# Substitutions in a nanobody against a Bacteroidales tetratricopeptide repeat protein

Target, tetratricopeptide repeat protein from Bacteroidales: MEARYNNIRTLISEEKLEQAIKEIDEIIAQDANQDIAYYLKGNVFRKQQDWQNAINNYSLAIEINPSSPAKDARDMCIEILNFYNTDMYNH

Starting nanobody (numbered sequentially): QVQLQESGGGLVQAGGSLRLSCKASGIILSLANTTWYRQAPGKERELVALILDNGRTITVDSVKGRFTISRDNVQNTVYLEMNNLKPEDTAVYYCNAIADLEEGGYWGQGTQVTVSS

Computed backbone of the complex, before any changes:
Amino acid sequence: MEARYNNIRTLISEEKLEQAIKEIDEIIAQDANQDIAYYLKGNVFRKQQDWQNAINNYSLAIEINPSSPAKDARDMCIEILNFYNTDMYNH
Amino acid sequence: QVQLQESGGGLVQAGGSLRLSCKASGIILSLANTTWYRQAPGKERELVALILDNGRTITVDSVKGRFTISRDNVQNTVYLEMNNLKPEDTAVYYCNAIADLEEGGYWGQGTQVTVSS
């Protein structure tokens, strides 16, 4: 399992995001309680600058495992989303 | 082993300038998202600026035009250039780095910036 996660991390860093999502979704389909899978899915959305979906997946990881490494990443994405919402309203 | 070390803080008069550095070892900052936060006494920690792994930067409105975040990939260092400093900029400044190949984020120890009127 750890080697599979390491392969996914490499795919994300190489911007092979479609392949990474495919592998992540296969893991989730087999076991929906894998907090690392949701963390990695959050990382895919973060690379795509899809801040809302990144936050949603990081939140799932934290809900499953309160010690998830997703907390700092989620906080960053929330601040980015807040920046865009503030900038949009204030021009 | 990942380590982030902030430096460049100090005491400066209002209107002055400082450059903060966040030097990393054990993590490659060109493959990370690096954020400067600050925390003043009695206040919650707040985001100041960030630089994404693709080089895109975001700076909050309260410091926009005064603070600039940048990255030196050769030195593996992220900078925060602070100009026209004001007393309200007084805080401990922290860097945080998040990379795809690392579990979670990493924090430096912080560097104090004090702006006198």

All structures and binding effects reported here were computed, and none were measured.

## L50V + R56F + I58R

L50V + R56F + I58R was predicted to be strongly unfavorable. In CDR2, Leu50 had contacted target Ile80, Arg56 had hydrogen-bonded to Gln49 and Tyr84, and Ile58 had rested against Ile80, Phe83 and Tyr84. No reliable pose emerged, possibly because a charge entered this hydrophobic patch while the hydrogen bonds were removed.

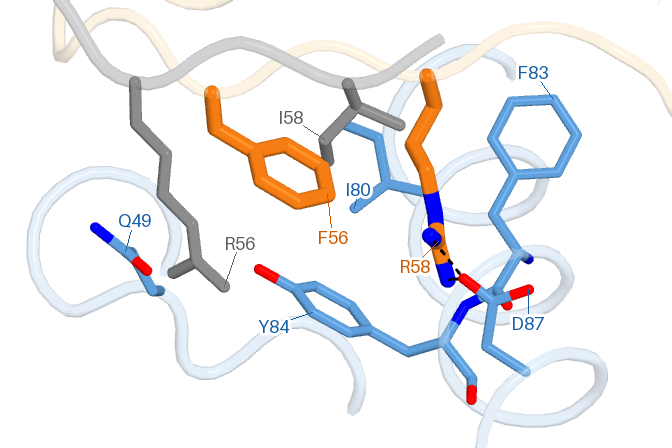
I58R and R56F near target Gln49, Ile80, Phe83 and Tyr84, with old side chains gray, new ones orange and target residues blue. Throughout, dashed lines are the polar contacts of just the one model drawn; only those that persist from model to model count as bonds in the text.

## D100E + L101Y

Candidate D100E + L101Y gave a large predicted affinity loss. In CDR3, Asp100 had formed salt bridges with target Arg46 and Lys47, and Leu101 had lain against Arg9 and Ser13. Both replacements were larger and may have fitted poorly, but the candidate could not be placed with confidence.

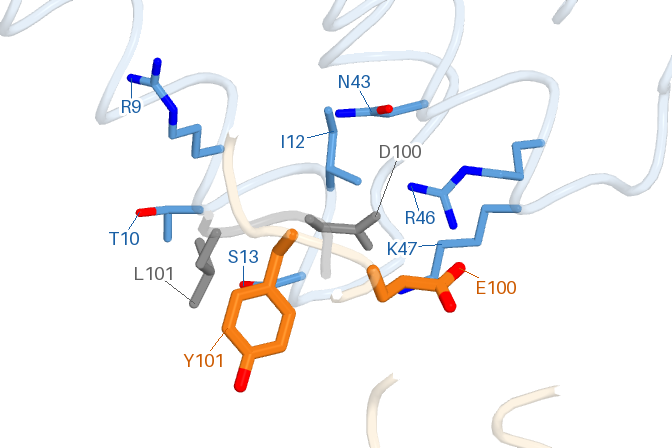
D100E and L101Y near target Arg9, Ser13, Arg46 and Lys47.

## I58N + G105P

When introduced into the nanobody, I58N + G105P severely impaired modelled binding and left the pose uncertain. Asparagine would offer target Ile80, Phe83 and Tyr84 little nonpolar surface. Proline could also have constrained CDR3 at Gly105, which had only grazed target Asp72.

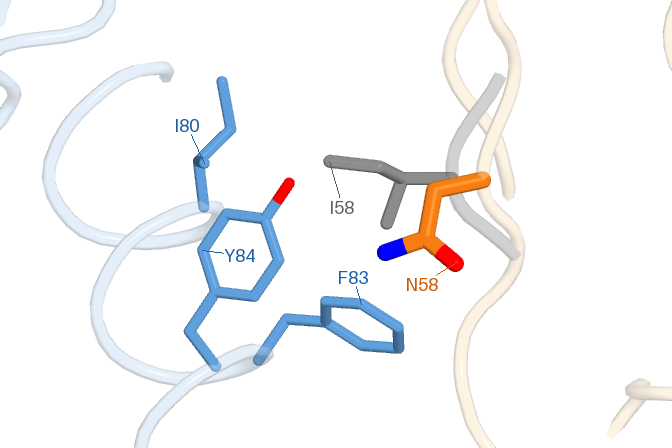
I58N, overlaid on the earlier pose, near target Ile80, Phe83 and Tyr84.

## D53R + L101R

D53R + L101R was computed to be highly unfavorable. Binder Asp53 had paired with target Lys47, and Leu101 had adjoined target Arg9. Both arginines therefore risked charge repulsion, although no dependable pose was available to confirm it.

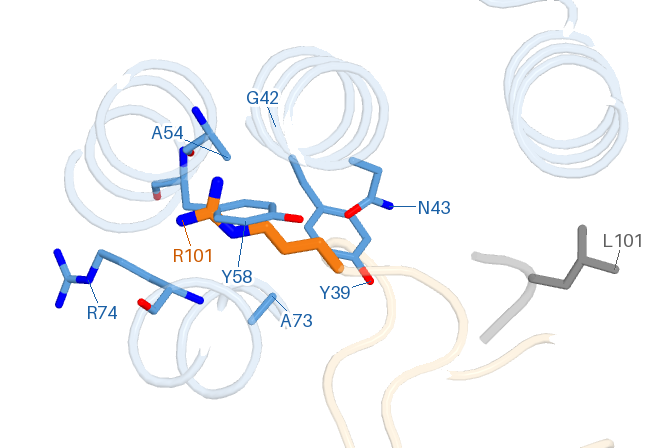
L101R, overlaid on the earlier pose, with target Tyr39, Asn43 and Tyr58.

## N33W + I98D

Candidate N33W + I98D showed a steep drop in predicted affinity, with no settled pose. Asn33 in CDR1 had touched target Met76, and Ile98 in CDR3 had contacted Asp72, Ala73 and Met76. Tryptophan may have crowded the site, or the new aspartate may have repelled Asp72.

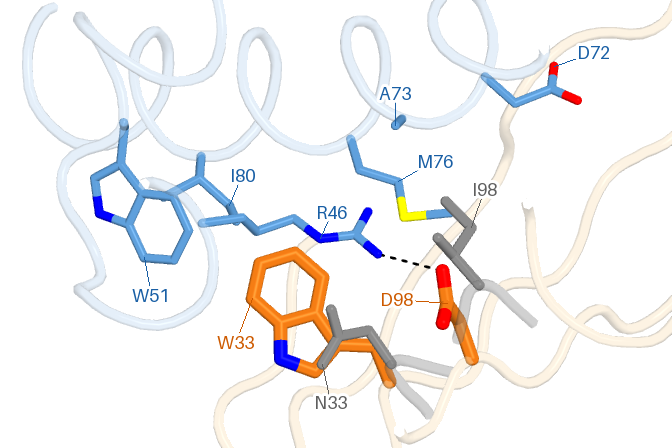
N33W and I98D near target Asp72, Ala73 and Met76.

## N33G + R56F

Introducing N33G + R56F impaired predicted binding, and the starting design remained the incumbent. The pose was unresolved, but glycine had no side chain to offer target Met76, and phenylalanine could not reproduce the hydrogen bonds to target Gln49 and Tyr84.

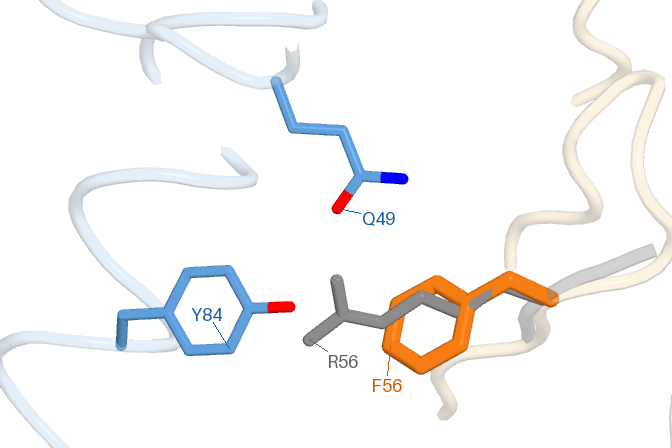
R56F, overlaid on the earlier pose, near target Gln49 and Tyr84.

## R56Q

R56Q was predicted to be strongly favorable and became the incumbent. Gln56 kept the hydrogen bond to target Gln49 and gave up the one to Tyr84, while binder Asp100 gained contact with target Ser13. A neutral amide may have suited a site near the basic target residues Arg46 and Lys47, preserving the polar bonding that phenylalanine lacked.

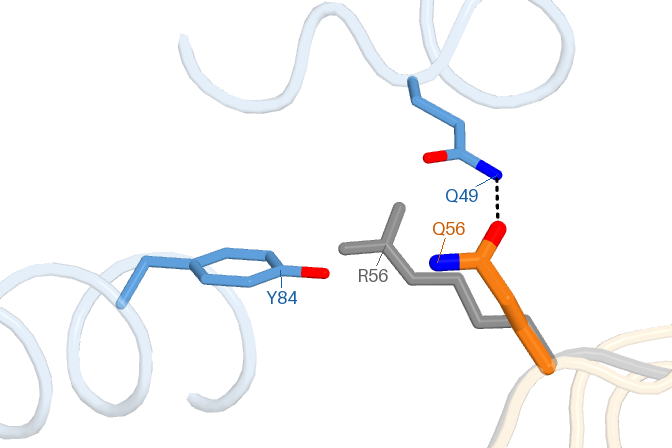
R56Q near target Gln49 and Tyr84.

## N33D + G104R

Candidate N33D + G104R gave a predicted affinity gain and was carried forward. Asp33 retained contact with target Met76 and added a salt bridge to Arg46. In CDR3, Arg104 lost the backbone hydrogen bond from Gly104 to target Tyr39 and only brushed Tyr39 and Pro69. The salt bridge was the likelier benefit, though neither substitution was tested alone.

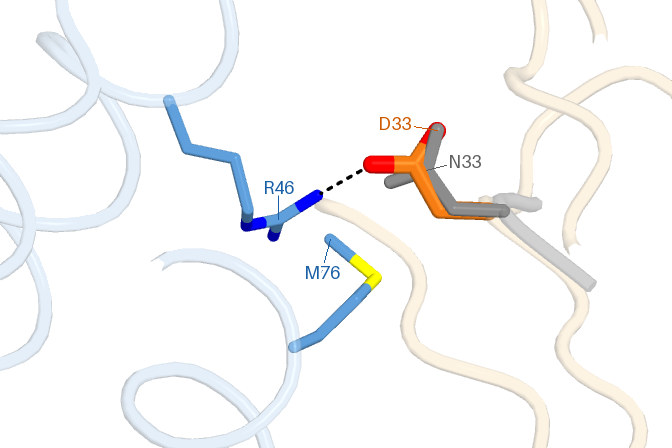
N33D near target Arg46 and Met76.

## I98F

When introduced into this incumbent, I98F greatly weakened modelled binding. Ile98 had sat against target Asp72 and Ala73, whereas the phenylalanine candidate had no reliable pose. The ring may have been too bulky for the loop as then arranged.

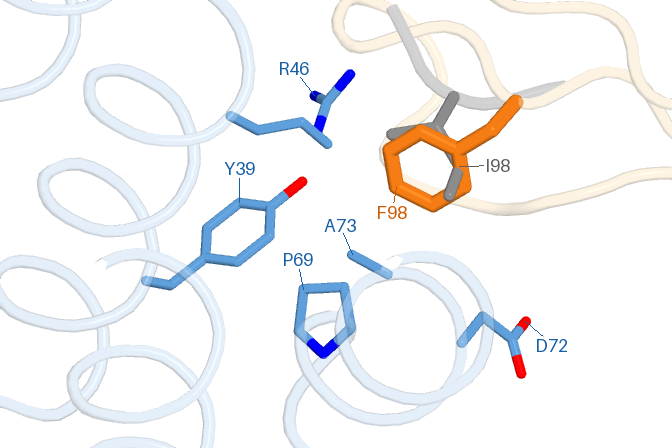
I98F near target Tyr39, Arg46, Asp72 and Ala73.

## D100S

D100S was markedly unfavorable in the prediction and left the pose in doubt. Asp100 had contacted target Ile12 and Ser13 and formed a salt bridge with Lys47. Short, neutral serine could not supply that bridge, suggesting that the acidic group anchored CDR3.

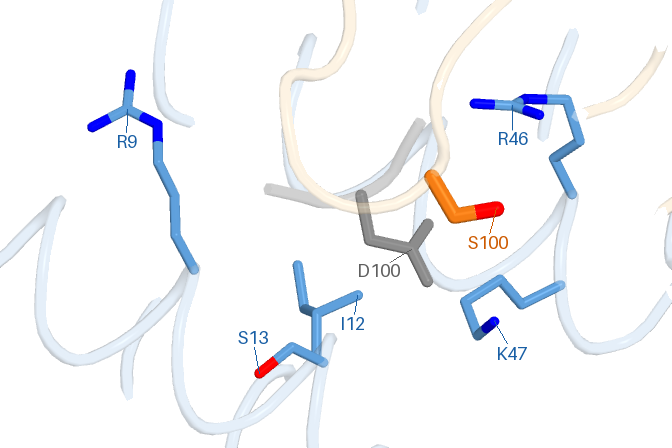
D100S near target Ile12, Ser13, Arg46 and Lys47.

## I58R + L101I + E103L

Candidate I58R + L101I + E103L incurred a large computed affinity loss. Binder Leu101 had contacted target Ser13, and Glu103 had lain against Arg9, close to the like-charged Glu2. Without a trustworthy pose the cause was unclear, although arginine again replaced the isoleucine facing target Ile80, Phe83 and Tyr84.

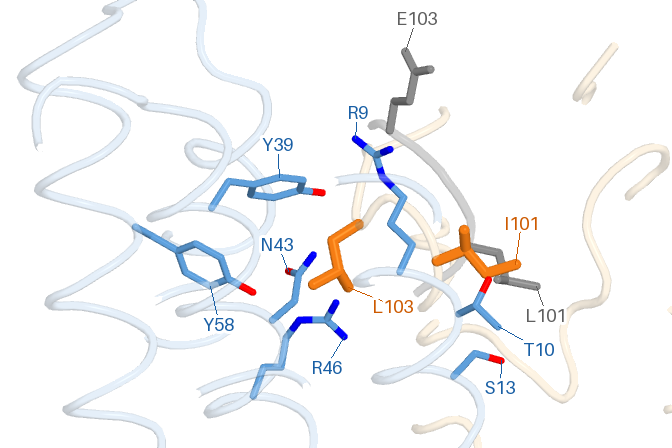
E103L and L101I, overlaid on the earlier pose, near target Arg9, Ser13 and Tyr39.

## E103R

Introducing E103R sharply impaired predicted binding. Arg103 turned the like-charge approach to target Glu2 into a salt bridge, but its continued contact with target Arg9 now brought positive charges together. That repulsion may have outweighed the new bridge.

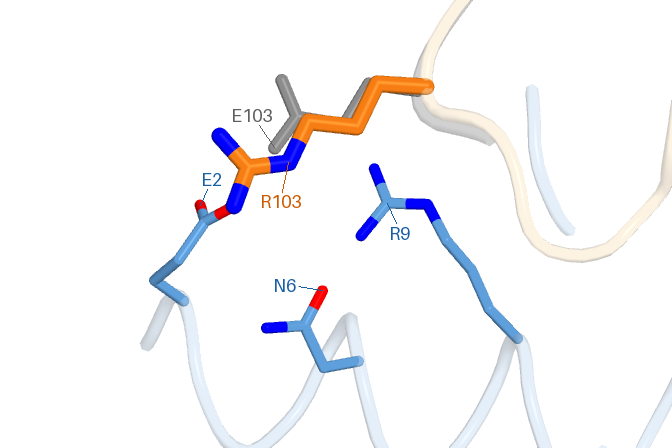
E103R near target Glu2, Asn6 and Arg9.

## I58L + I98W

I58L + I98W was predicted to be very unfavorable, and the pose shifted. Leu58 kept target Tyr84 but lost Ile80 and Phe83, while Trp98 extended from target Asp72 and Ala73 to Tyr39 and Pro69. Despite new contacts, including binder Glu103 pairing with target Arg9, Asp33 left target Met76, Asp100 left Ile12 and Ser13, and Asp53 approached the like-charged Glu15. The bulky indole may have displaced the nanobody.

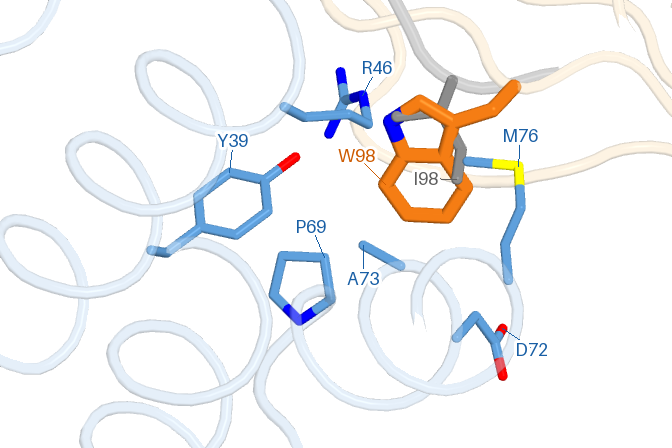
I98W near target Tyr39, Pro69, Asp72 and Ala73.

## D53E + I58L

Candidate D53E + I58L gained predicted affinity and became the incumbent. Glu53 preserved the salt bridge with target Lys47, and Leu58 here contacted Ile80, Phe83 and Tyr84, as isoleucine had. Binder Asp100 lost its packing against Lys47. These largely unchanged contacts did not explain the gain, but showed that leucine could fit the hydrophobic patch.

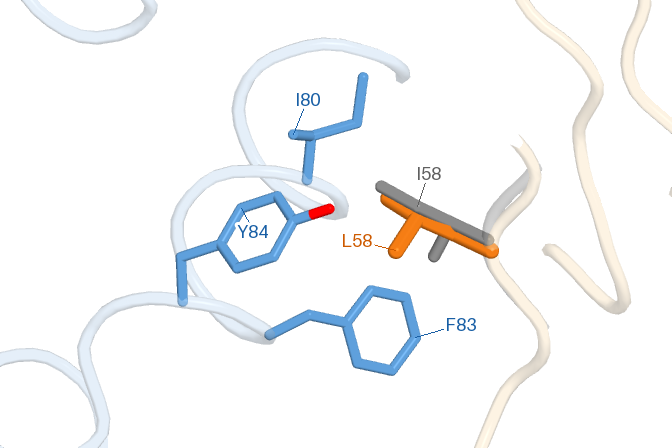
I58L near target Ile80, Phe83 and Tyr84.

## I98F + E103P + G105S

When introduced together, I98F + E103P + G105S improved modelled binding and were retained. Whereas Ile98 had contacted target Ala73, Phe98 lay against Asn43 and Arg46. Pro103 removed the charge near target Glu2 and skimmed Arg9, Tyr39 and Pro69, and Ser105 made marginal new contact with Tyr39 and Asp72.

Binder Asp100 regained packing against target Lys47 but lost a salt bridge to Arg46; Asp33 parted from target Met76, and Leu52 from Trp51. Since I98F alone had fared poorly, the ring probably depended on the neighboring loop changes or the intervening CDR2 substitutions.

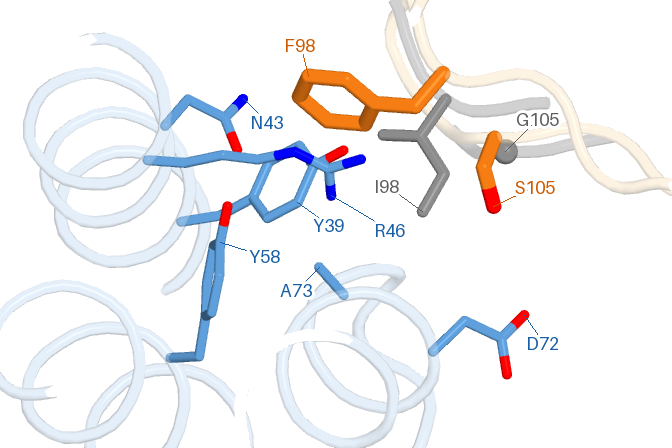
I98F and G105S near target Tyr39, Asn43, Arg46 and Asp72.

## D33Q + F98G + P103D

D33Q + F98G + P103D was computed to be strongly unfavorable. Gln33 touched target Arg46 and Met76 without the former salt bridge, Gly98 abandoned Asn43 and Arg46, and Asp103 remained peripheral. Binder Glu53 switched from target Lys47 to Arg46, which Asp100 also bridged; Ser105 hydrogen-bonded to target Asp72, and Arg104 left Pro69. The new polar contacts apparently failed to offset the losses.

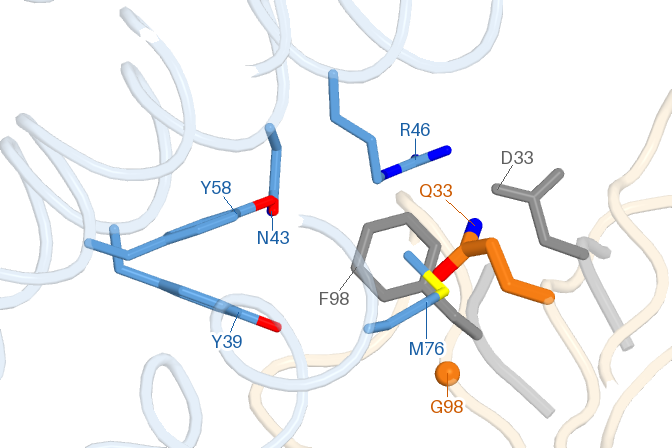
D33Q and F98G near target Asn43, Arg46 and Met76.

## T35N

Candidate T35N lost predicted affinity. In CDR1, Asn35 pressed against target Met76, which Thr35 had only grazed. The added contact did not account for the loss, though a polar amide may be a poor partner for methionine.

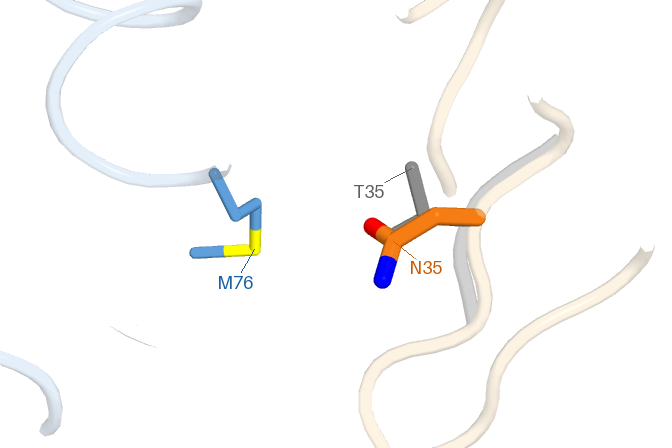
T35N near target Met76.

## D100E + R104Q

Introducing D100E + R104Q substantially impaired predicted binding. Glu100 kept the contacts with target Ile12, Ser13 and Lys47, including the salt bridge, and Gln104 still met Pro69. Binder Leu58 and Val60 even gained contact with target Tyr84 and Phe83, respectively. The contacts thus left the loss unexplained, although both candidates carrying D100E had fared poorly.

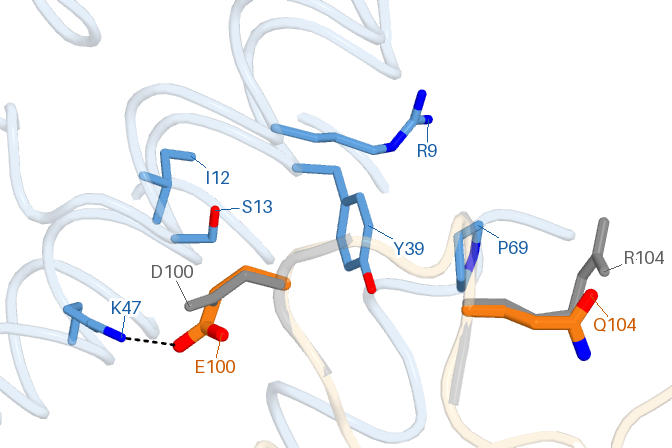
D100E and R104Q near target Ile12, Ser13, Lys47 and Pro69.

## Final design and target preferences

The best design carried N33D + D53E + R56Q + I58L + I98F + E103P + G104R + G105S. It was predicted to bind far better than the starting nanobody, with a confidently modelled interface.

Final sequence: QVQLQESGGGLVQAGGSLRLSCKASGIILSLADTTWYRQAPGKERELVALILENGQTLTVDSVKGRFTISRDNVQNTVYLEMNNLKPEDTAVYYCNAFADLEPRSYWGQGTQVTVSS

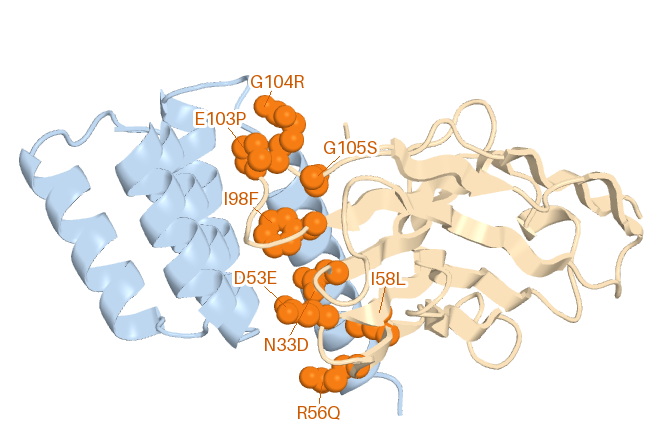
The whole final complex, with the target pale blue, the nanobody pale orange and side chains differing from the start as orange spheres.

The predictions favored acidic side chains facing the target's basic pair: Asp33 for Arg46, and Glu53 and Asp100 for Lys47. They also favored aliphatic residues on the hydrophobic patch, with Leu50 and Leu58 covering target Ile80 and Phe83, and a neutral amide at binder position 56 for target Gln49. Phe98 suited target Asn43 and Arg46, but only with accompanying substitutions, including Pro103 and Ser105. Binder Leu101 against target Arg9 and Ser13, Arg104 against Pro69, and framework Leu47 and Trp107 against Glu79 and Asp72, respectively, completed the interface.

On single-substitution evidence, the predictions disfavored serine at binder position 100, arginine at 103, asparagine at 35 and phenylalanine at 98 in the earlier context. Combined substitutions also argued, less directly, against polar or charged residues at 58, arginine at 53 or 101, phenylalanine at 56, glutamate at 100, and aspartate, glycine or tryptophan at 98.